# Nanobody edits against YaaA

The target is the peroxide stress protein YaaA from Actinomycetes.

Target sequence: MLLLLPPSEGKFAPDYGPTLDLDRLSFPELNQARSKVLSALMEVSRREDAAQSLNVGAKGAKEIIAQRDILTAPCAPARQIYTGVLYEAAQLHQGDDVMVFSGLFGVTRGEDFIPSYRLSMNVSLPGIGPLKTFWRNELAGWMPSKTMMRQVNGSQSQTISGTCNEIAIDHCPEDAEIEDIVDLRSELYRVTGPSSTEAHTRWWNIRIVDSKNKTISHMAKHYRGLLARALLDAPSQSVDEVARTIGTVTVEPKADVCQLTLVPENL

Starting nanobody, numbered sequentially along the chain: QLQLVESGGGLVQAGGSMRLSCAASGTISLYSMGWHRQAPGKQRELVAKIVGTSPSYDDSVKGRFTISRDNTKNTVYLQMNSLKVEDTAVYYCAAVSITGPSRLYWGQGTQVTVSS

Predicted structure:
Amino acid sequence: MLLLLPPSEGKFAPDYGPTLDLDRLSFPELNQARSKVLSALMEVSRREDAAQSLNVGAKGAKEIIAQRDILTAPCAPARQIYTGVLYEAAQLHQGDDVMVFSGLFGVTRGEDFIPSYRLSMNVSLPGIGPLKTFWRNELAGWMPSKTMMRQVNGSQSQTISGTCNEIAIDHCPEDAEIEDIVDLRSELYRVTGPSSTEAHTRWWNIRIVDSKNKTISHMAKHYRGLLARALLDAPSQSVDEVARTIGTVTVEPKADVCQLTLVPENL
Amino acid sequence: QLQLVESGGGLVQAGGSMRLSCAASGTISLYSMGWHRQAPGKQRELVAKIVGTSPSYDDSVKGRFTISRDNTKNTVYLQMNSLKVEDTAVYYCAAVSITGPSRLYWGQGTQVTVSS
Repeated sequence: MLLLLPPSEGKFAPDYGPTLDLDRLSFPELNQARSKVLSALMEVSRREDAAQSLNVGAKGAKEIIAQRDILTAPCAPARQIYTGVLYEAAQLHQGDDVMVFSGLFGVTRGEDFIPSYRLSMNVSLPGIGPLKTFWRNELAGWMPSKTMMRQVNGSQSQTISGTCNEIAIDHCPEDAEIEDIVDLRSELYRVTGPSSTEAHTRWWNIRIVDSKNKTISHMAKHYRGLLARALLDAPSQSVDEVARTIGTVTVEPKADVCQLTLVPENL
Repeated sequence: QLQLVESGGGLVQAGGSMRLSCAASGTISLYSMGWHRQAPGKQRELVAKIVGTSPSYDDSVKGRFTISRDNTKNTVYLQMNSLKVEDTAVYYCAAVSITGPSRLYWGQGTQVTVSS
């Protein structure tokens, strides 16, 4: 099971820690793109119109100043850097395997060491252009190594070989396992989606609504975080079964995805 | 346990047509259904899938192959037109439940041989 998470606007700025080292981040194939975005972010953050160019209000002025020198800023695991409502509810700890999408790095794992920063996917940067378009292009056809190996050959995602008598039952042709991908990202960070040629994954879109089928944006982040925690605590249970511990669940196929609609119990 | 049985394979001349069928032992309306193929010495590859009413295809078969489903008969079809020698493979029916266990169910396969 893979959880896809958005970033948060609220971030913890570490007082100490290692500086950013792109060669130590997950998905090193993204490092050329990451370097371009880092350079553009530092350039824009030195400009007189930085706050306007980055769509940052007065509360973010210190973050703009700090990120001028982002390459020397202390880093911590991404799961500790993001502090928004989703992350408060998810209570991520060491050993939780999540993928976090962002305007600065594209995608990272929860254990990747990153600095605090302020960059929405909804801006344009010099030499980059619209940042969401940039990442959609850079991530076109991109698949996580784990998911890519599952798609090509189940033996590459599992160090198992031989006949059904000598291998795990999930490696037998009739008993192959599927990777569940649970998309908890906000629309702004949906720069990747299901592949029409992906055979070994099941993609879950999560929609959180009240009893009147109306989207509840601020509370939705809270319930996305609770769902993330529940899924991480019950990796052997199905996504829809786990979601039913939080509220009423409806599942329907839509194009290449399982559309899960959750009405939380206390709404 | 969903069981899948393919039929309709055989020998066909290049440029010809063939229709594969996949009969399921249970209700398929709650499944994503697909066709895969494995040529000699190659890895098994997804050819076509249908999720609900939405079909999708590998680029090598677009415009030539059509996947369809009949939920009342618990059957999935692959209509193959303008067949090429490169389409020679064992064709497998596959199913993934929309809900519940994360498992991929396979048929035993049917041989398709395209002669020049």

All structures and effects on binding are computed predictions, untested by experiment.

## V96D

The binder's V96, in CDR3, rests against target I178. Does V96D hurt binding?

Yes, predicted binding suffers greatly, and no reliable bound arrangement emerges. A charge is probably costly against this hydrophobic side chain.

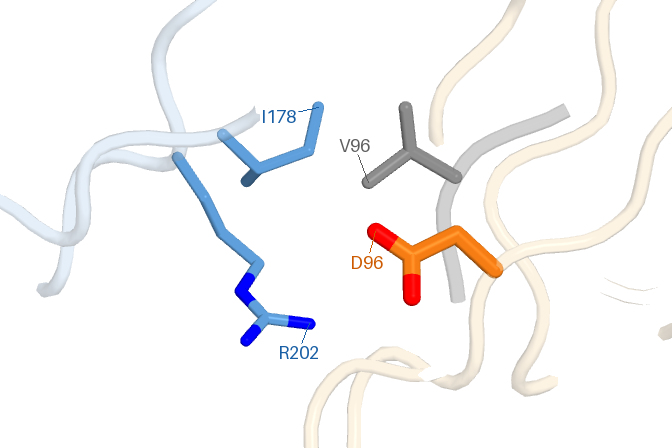
V96D near target I178 and R202, with the old side chain gray, the new one orange and target residues blue. Each close-up shows one of several predicted models, with close polar atoms joined by dashes; a bond that most other predictions lack is treated as absent in the text.

## S102A

S102 in CDR3 touches target I178 and hydrogen-bonds to its backbone. Is S102A positive, negative or null for affinity?

Positive, the prediction suggests, and it becomes the baseline. A102 keeps the contact without the hydrogen bonds, and the binder shifts, its K49 bonding to target S195's backbone. A methyl group may suit isoleucine better than a hydroxyl does.

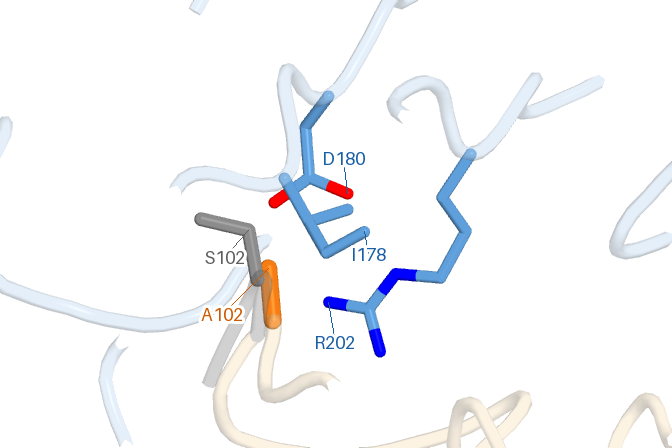
S102A with target I178, D180 and R202.

## T99N

CDR3's T99 lies against target V251, and its backbone bonds to target R202. Would T99N make the binder better?

Probably not; it looks worse. N99 keeps both contacts, though binder K49 loses its bond to target S195. Threonine's methyl group may be the better partner for valine.

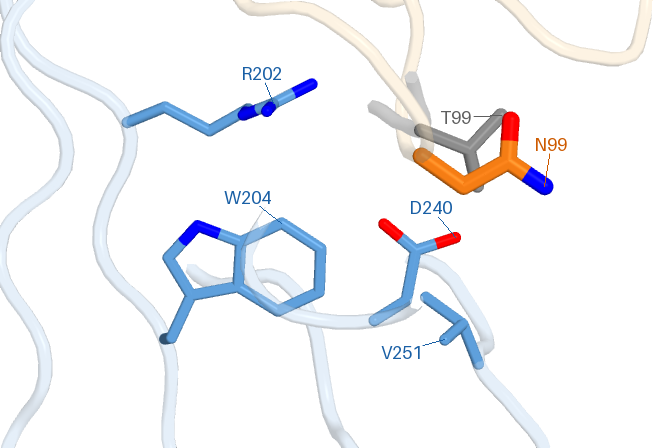
T99N with target R202, W204, D240 and V251.

## L104Q

L104 in CDR3 contacts target A176 and I178. How would L104Q change the interaction?

It likely wouldn't change its predicted strength, and the baseline stays. Q104 loses A176 but still meets I178, suggesting that leucine is not essential.

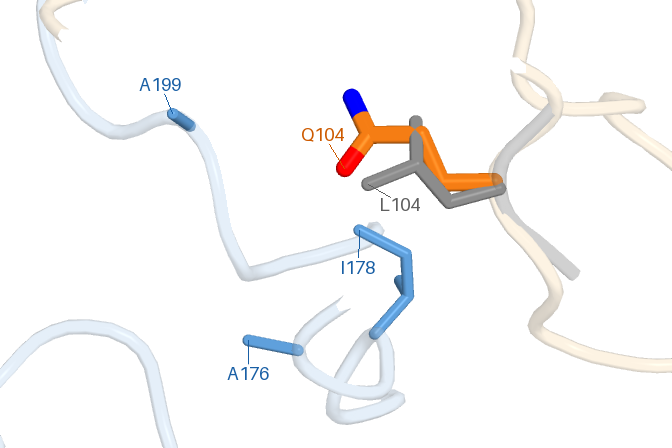
L104Q with target A176, I178 and A199, the old binder overlaid on the new pose.

## P55T+R103M

CDR2's P55 has no steady target contact, while CDR3's R103 only grazes target E174 and I178. Should P55T+R103M be considered a downgrade from the baseline?

No, it is a predicted upgrade, and both edits carry forward. T55 finds no steady partner, while M103 lies along target A176 and E177. The binder shifts, bringing its framework R44 and Y92 onto target P173. Methionine's packing may contribute, but neither edit is tried alone.

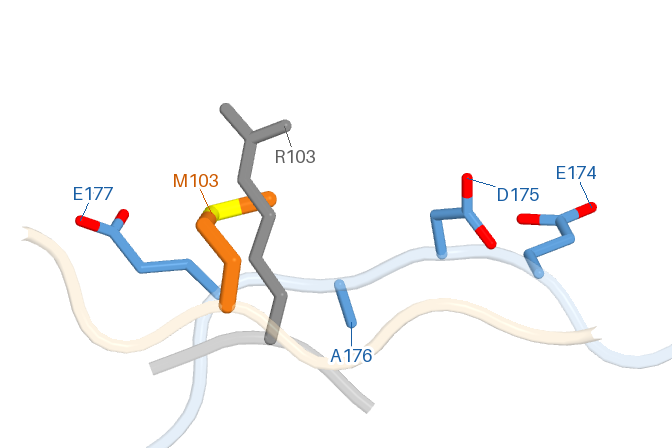
R103M with target E174, D175, A176 and E177.

## S97P

The backbone of CDR3's S97 hydrogen-bonds to target R202. Does S97P make the association less stable?

No, the modeled association becomes more stable, and S97P joins the baseline. P97 keeps the bond, and binder P101's backbone now also engages R202. Proline may hold the loop in a shape that presents its carbonyls to the arginine.

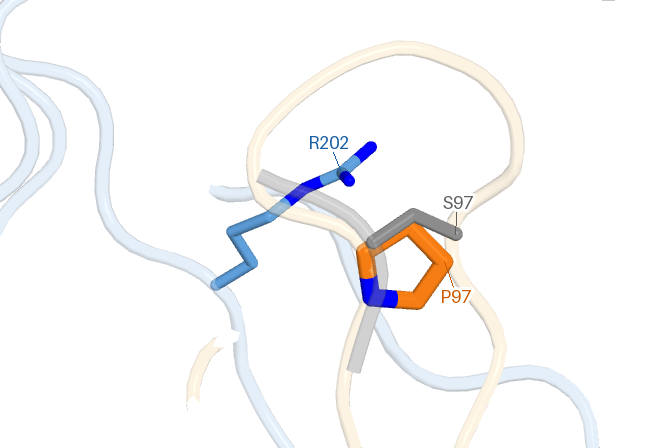
S97P with target R202.

## L104M

Binder L104 now touches target I178 and shares a backbone hydrogen bond with target A176. Does L104M hurt binding?

No, predicted binding is essentially unchanged, and leucine stays. M104 keeps the bond and trades I178 for target A199. This position seems to accept various long, uncharged side chains.

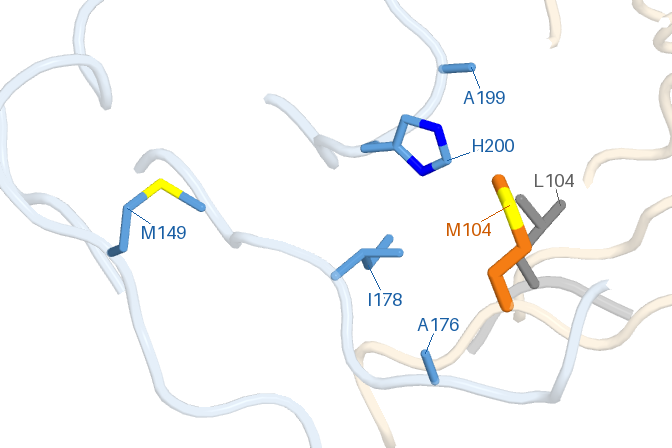
L104M with target M149, A176, I178, A199 and H200.

## P97Y

Binder P97 holds target R202 through its backbone. Is P97Y positive, negative or null for affinity?

Strongly negative, by prediction. Y97 retains the bond, while binder S56 gains one to target D256 and binder S54 stops packing against target A255. These contacts do not explain so large a drop; bulk and lost rigidity might.

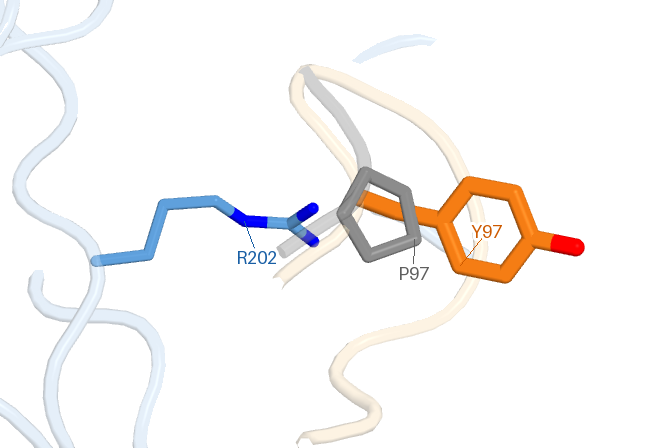
P97Y with target R202.

## S56A+G100D

CDR2's S56 brushes target S196, A255 and D256. The backbone of CDR3's G100 bonds to target R202 and D240. Would S56A+G100D make the binder better?

Probably not; it looks far worse, with no dependable placement on the target. Aspartate may crowd the loop or repel D240, though the two edits' effects cannot be separated.

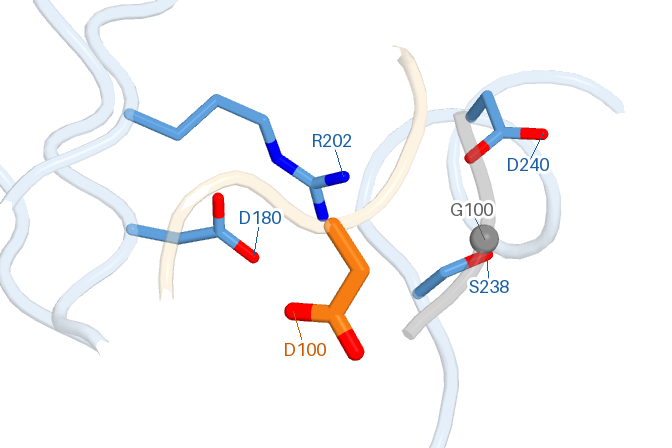
G100D overlaid on the baseline pose, with target D180, R202, S238 and D240.

## S54K+Y105S

CDR2's S54 sits against target K254 and A255, bonding to the latter's backbone. CDR3's Y105 leans on target D175. How would S54K+Y105S change the interaction?

It is expected to weaken it greatly, leaving no convincing complex. The lysine may repel K254, and serine may give up the tyrosine's packing; either or both could be responsible.

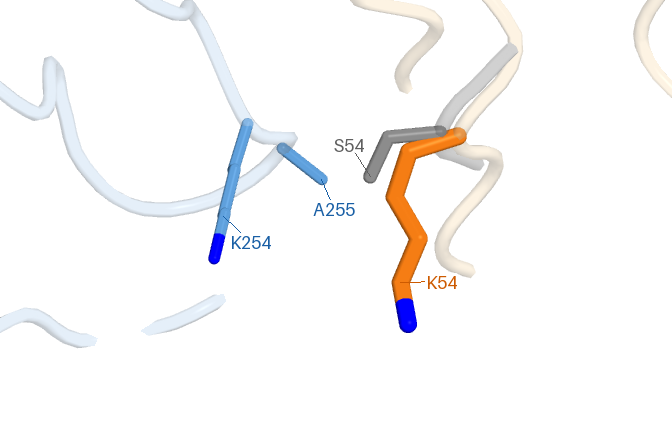
S54K overlaid on the baseline pose, with target K254 and A255.

## G100Y

Binder G100 meets target R202 and D240 with its backbone alone. Should G100Y be considered a downgrade?

Yes, a large predicted downgrade, with the binder's position left uncertain. Such a close backbone approach probably leaves no room for a ring, or needs a bend that glycine makes easily.

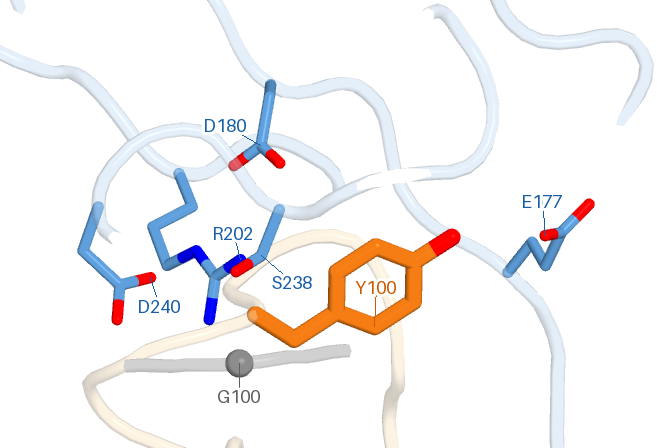
G100Y overlaid on the baseline pose, with target E177, D180, R202, S238 and D240.

## P97E

Binder P97 has a backbone bond to target R202. Does P97E make the association less stable?

Yes, the computed association is far less stable, and no trustworthy arrangement appears. Although glutamate can pair with arginine, loop shape probably matters more here than opposite charge.

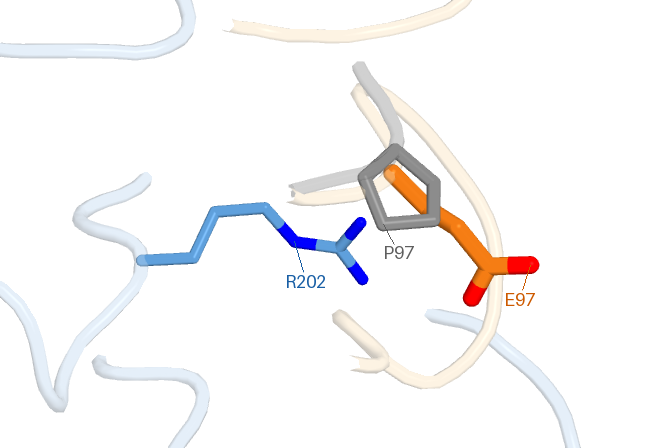
P97E overlaid on the baseline pose, with target R202.

## T99E

Binder T99 now nestles against target D240 and V251. Does T99E hurt binding?

Yes, it badly hurts predicted binding. The binder docks differently, with E99 only skimming target R136. A carboxylate probably suits neither acidic D240 nor nonpolar V251.

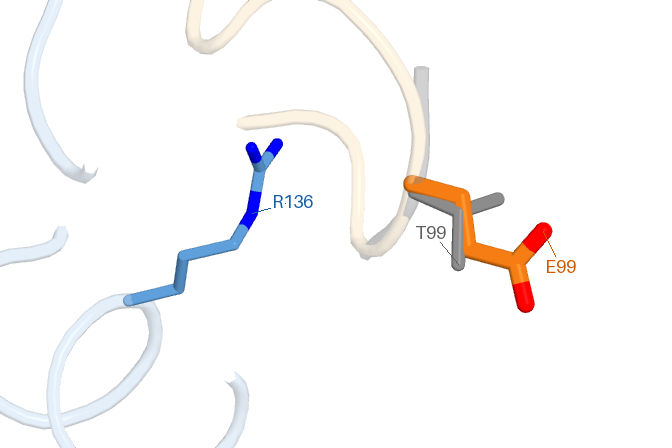
T99E with target R136, the old binder overlaid on the new pose.

## S54P+G100K

Binder S54 contacts target K254 and A255, and binder G100 bonds to target R202 and D240. Is S54P+G100K positive, negative or null for affinity?

Very negative, the prediction indicates, with no clear binding position. Proline removes a hydroxyl and may distort CDR2, while lysine may be too large at 100. The latter fits G100Y, but this trial isolates neither edit.

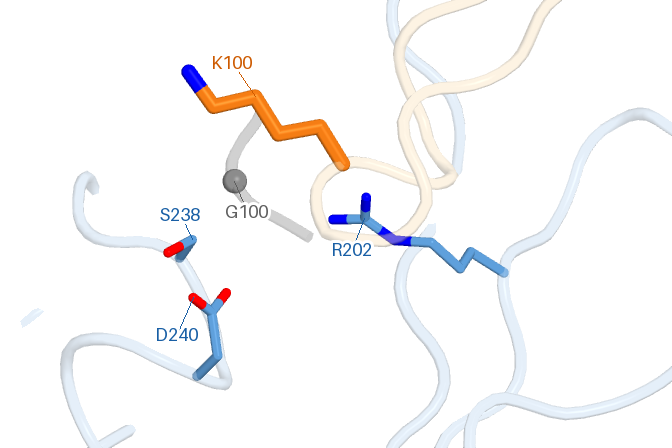
G100K overlaid on the baseline pose, with target R202, S238 and D240.

## T55V

T55 in CDR2 only just reaches target A255. Would T55V make the binder better?

Probably not; it looks unchanged, and threonine stays. V55 makes no lasting target contact, so the hydroxyl seems to contribute little.

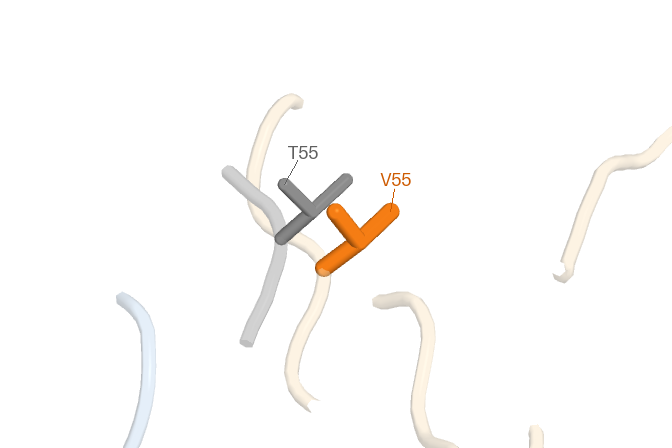
T55V, with no target residue close enough to draw.

## T55I

Binder T55 makes only glancing contact with target A255. How would T55I change the interaction?

Its predicted strength stays about the same, so the baseline holds. I55 has no steady partner, and binder L46, K49 and V51 lose packing with target T197, A255 and K254, respectively. Position 55 appears peripheral.

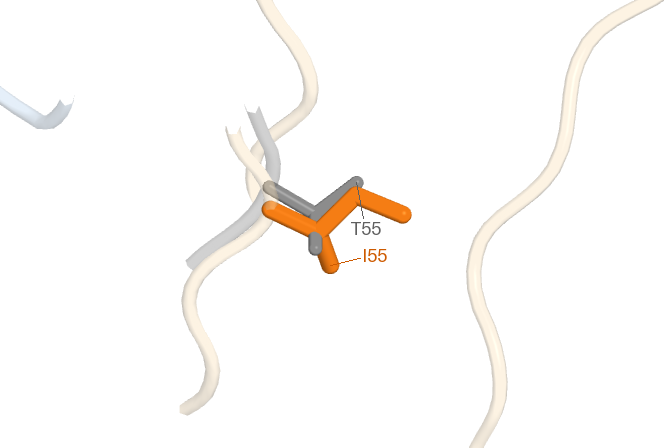
T55I, with no target residue close enough to draw.

## S102A+P55T+R103M+S97P

These edits together give the best design of the series, predicted to bind far better than the start through a confidently modeled interface.

Final sequence: QLQLVESGGGLVQAGGSMRLSCAASGTISLYSMGWHRQAPGKQRELVAKIVGTSTSYDDSVKGRFTISRDNTKNTVYLQMNSLKVEDTAVYYCAAVPITGPAMLYWGQGTQVTVSS

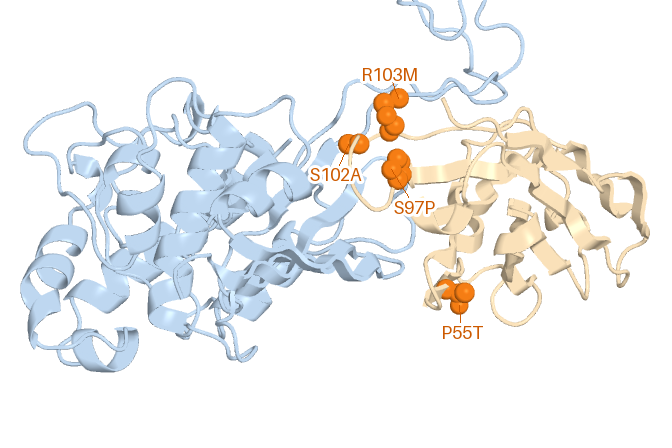
The final complex, with the target pale blue, the binder pale orange and side chains that differ from the start as orange spheres.

## What does this target want from a binder?

The predictions favor a CDR3 that binds largely through its backbone. Binder P97, G100 and P101 engage target R202, with G100 also reaching target D240, while binder A102 and L104 pair with the backbones of target I178 and A176. Proline at 97 and glycine at 100 appear to support that shape.

Around those bonds, they favor uncharged packing: binder V96 and a small A102 on target I178, T99 on target V251, and possibly M103 along target A176 and E177. Binder K49, V51 and S54 gather around target A255, and framework R44, Y92 and W106 cover target P173. Binder position 104 tolerates leucine, methionine or glutamine, and 55 tolerates threonine, valine or isoleucine.

The predictions disfavor acidic residues at binder positions 96, 97 and 99, tyrosine at 97, asparagine at 99 and bulk at 100. Replacing binder S54 or Y105 also looks risky, though that evidence comes only from paired edits.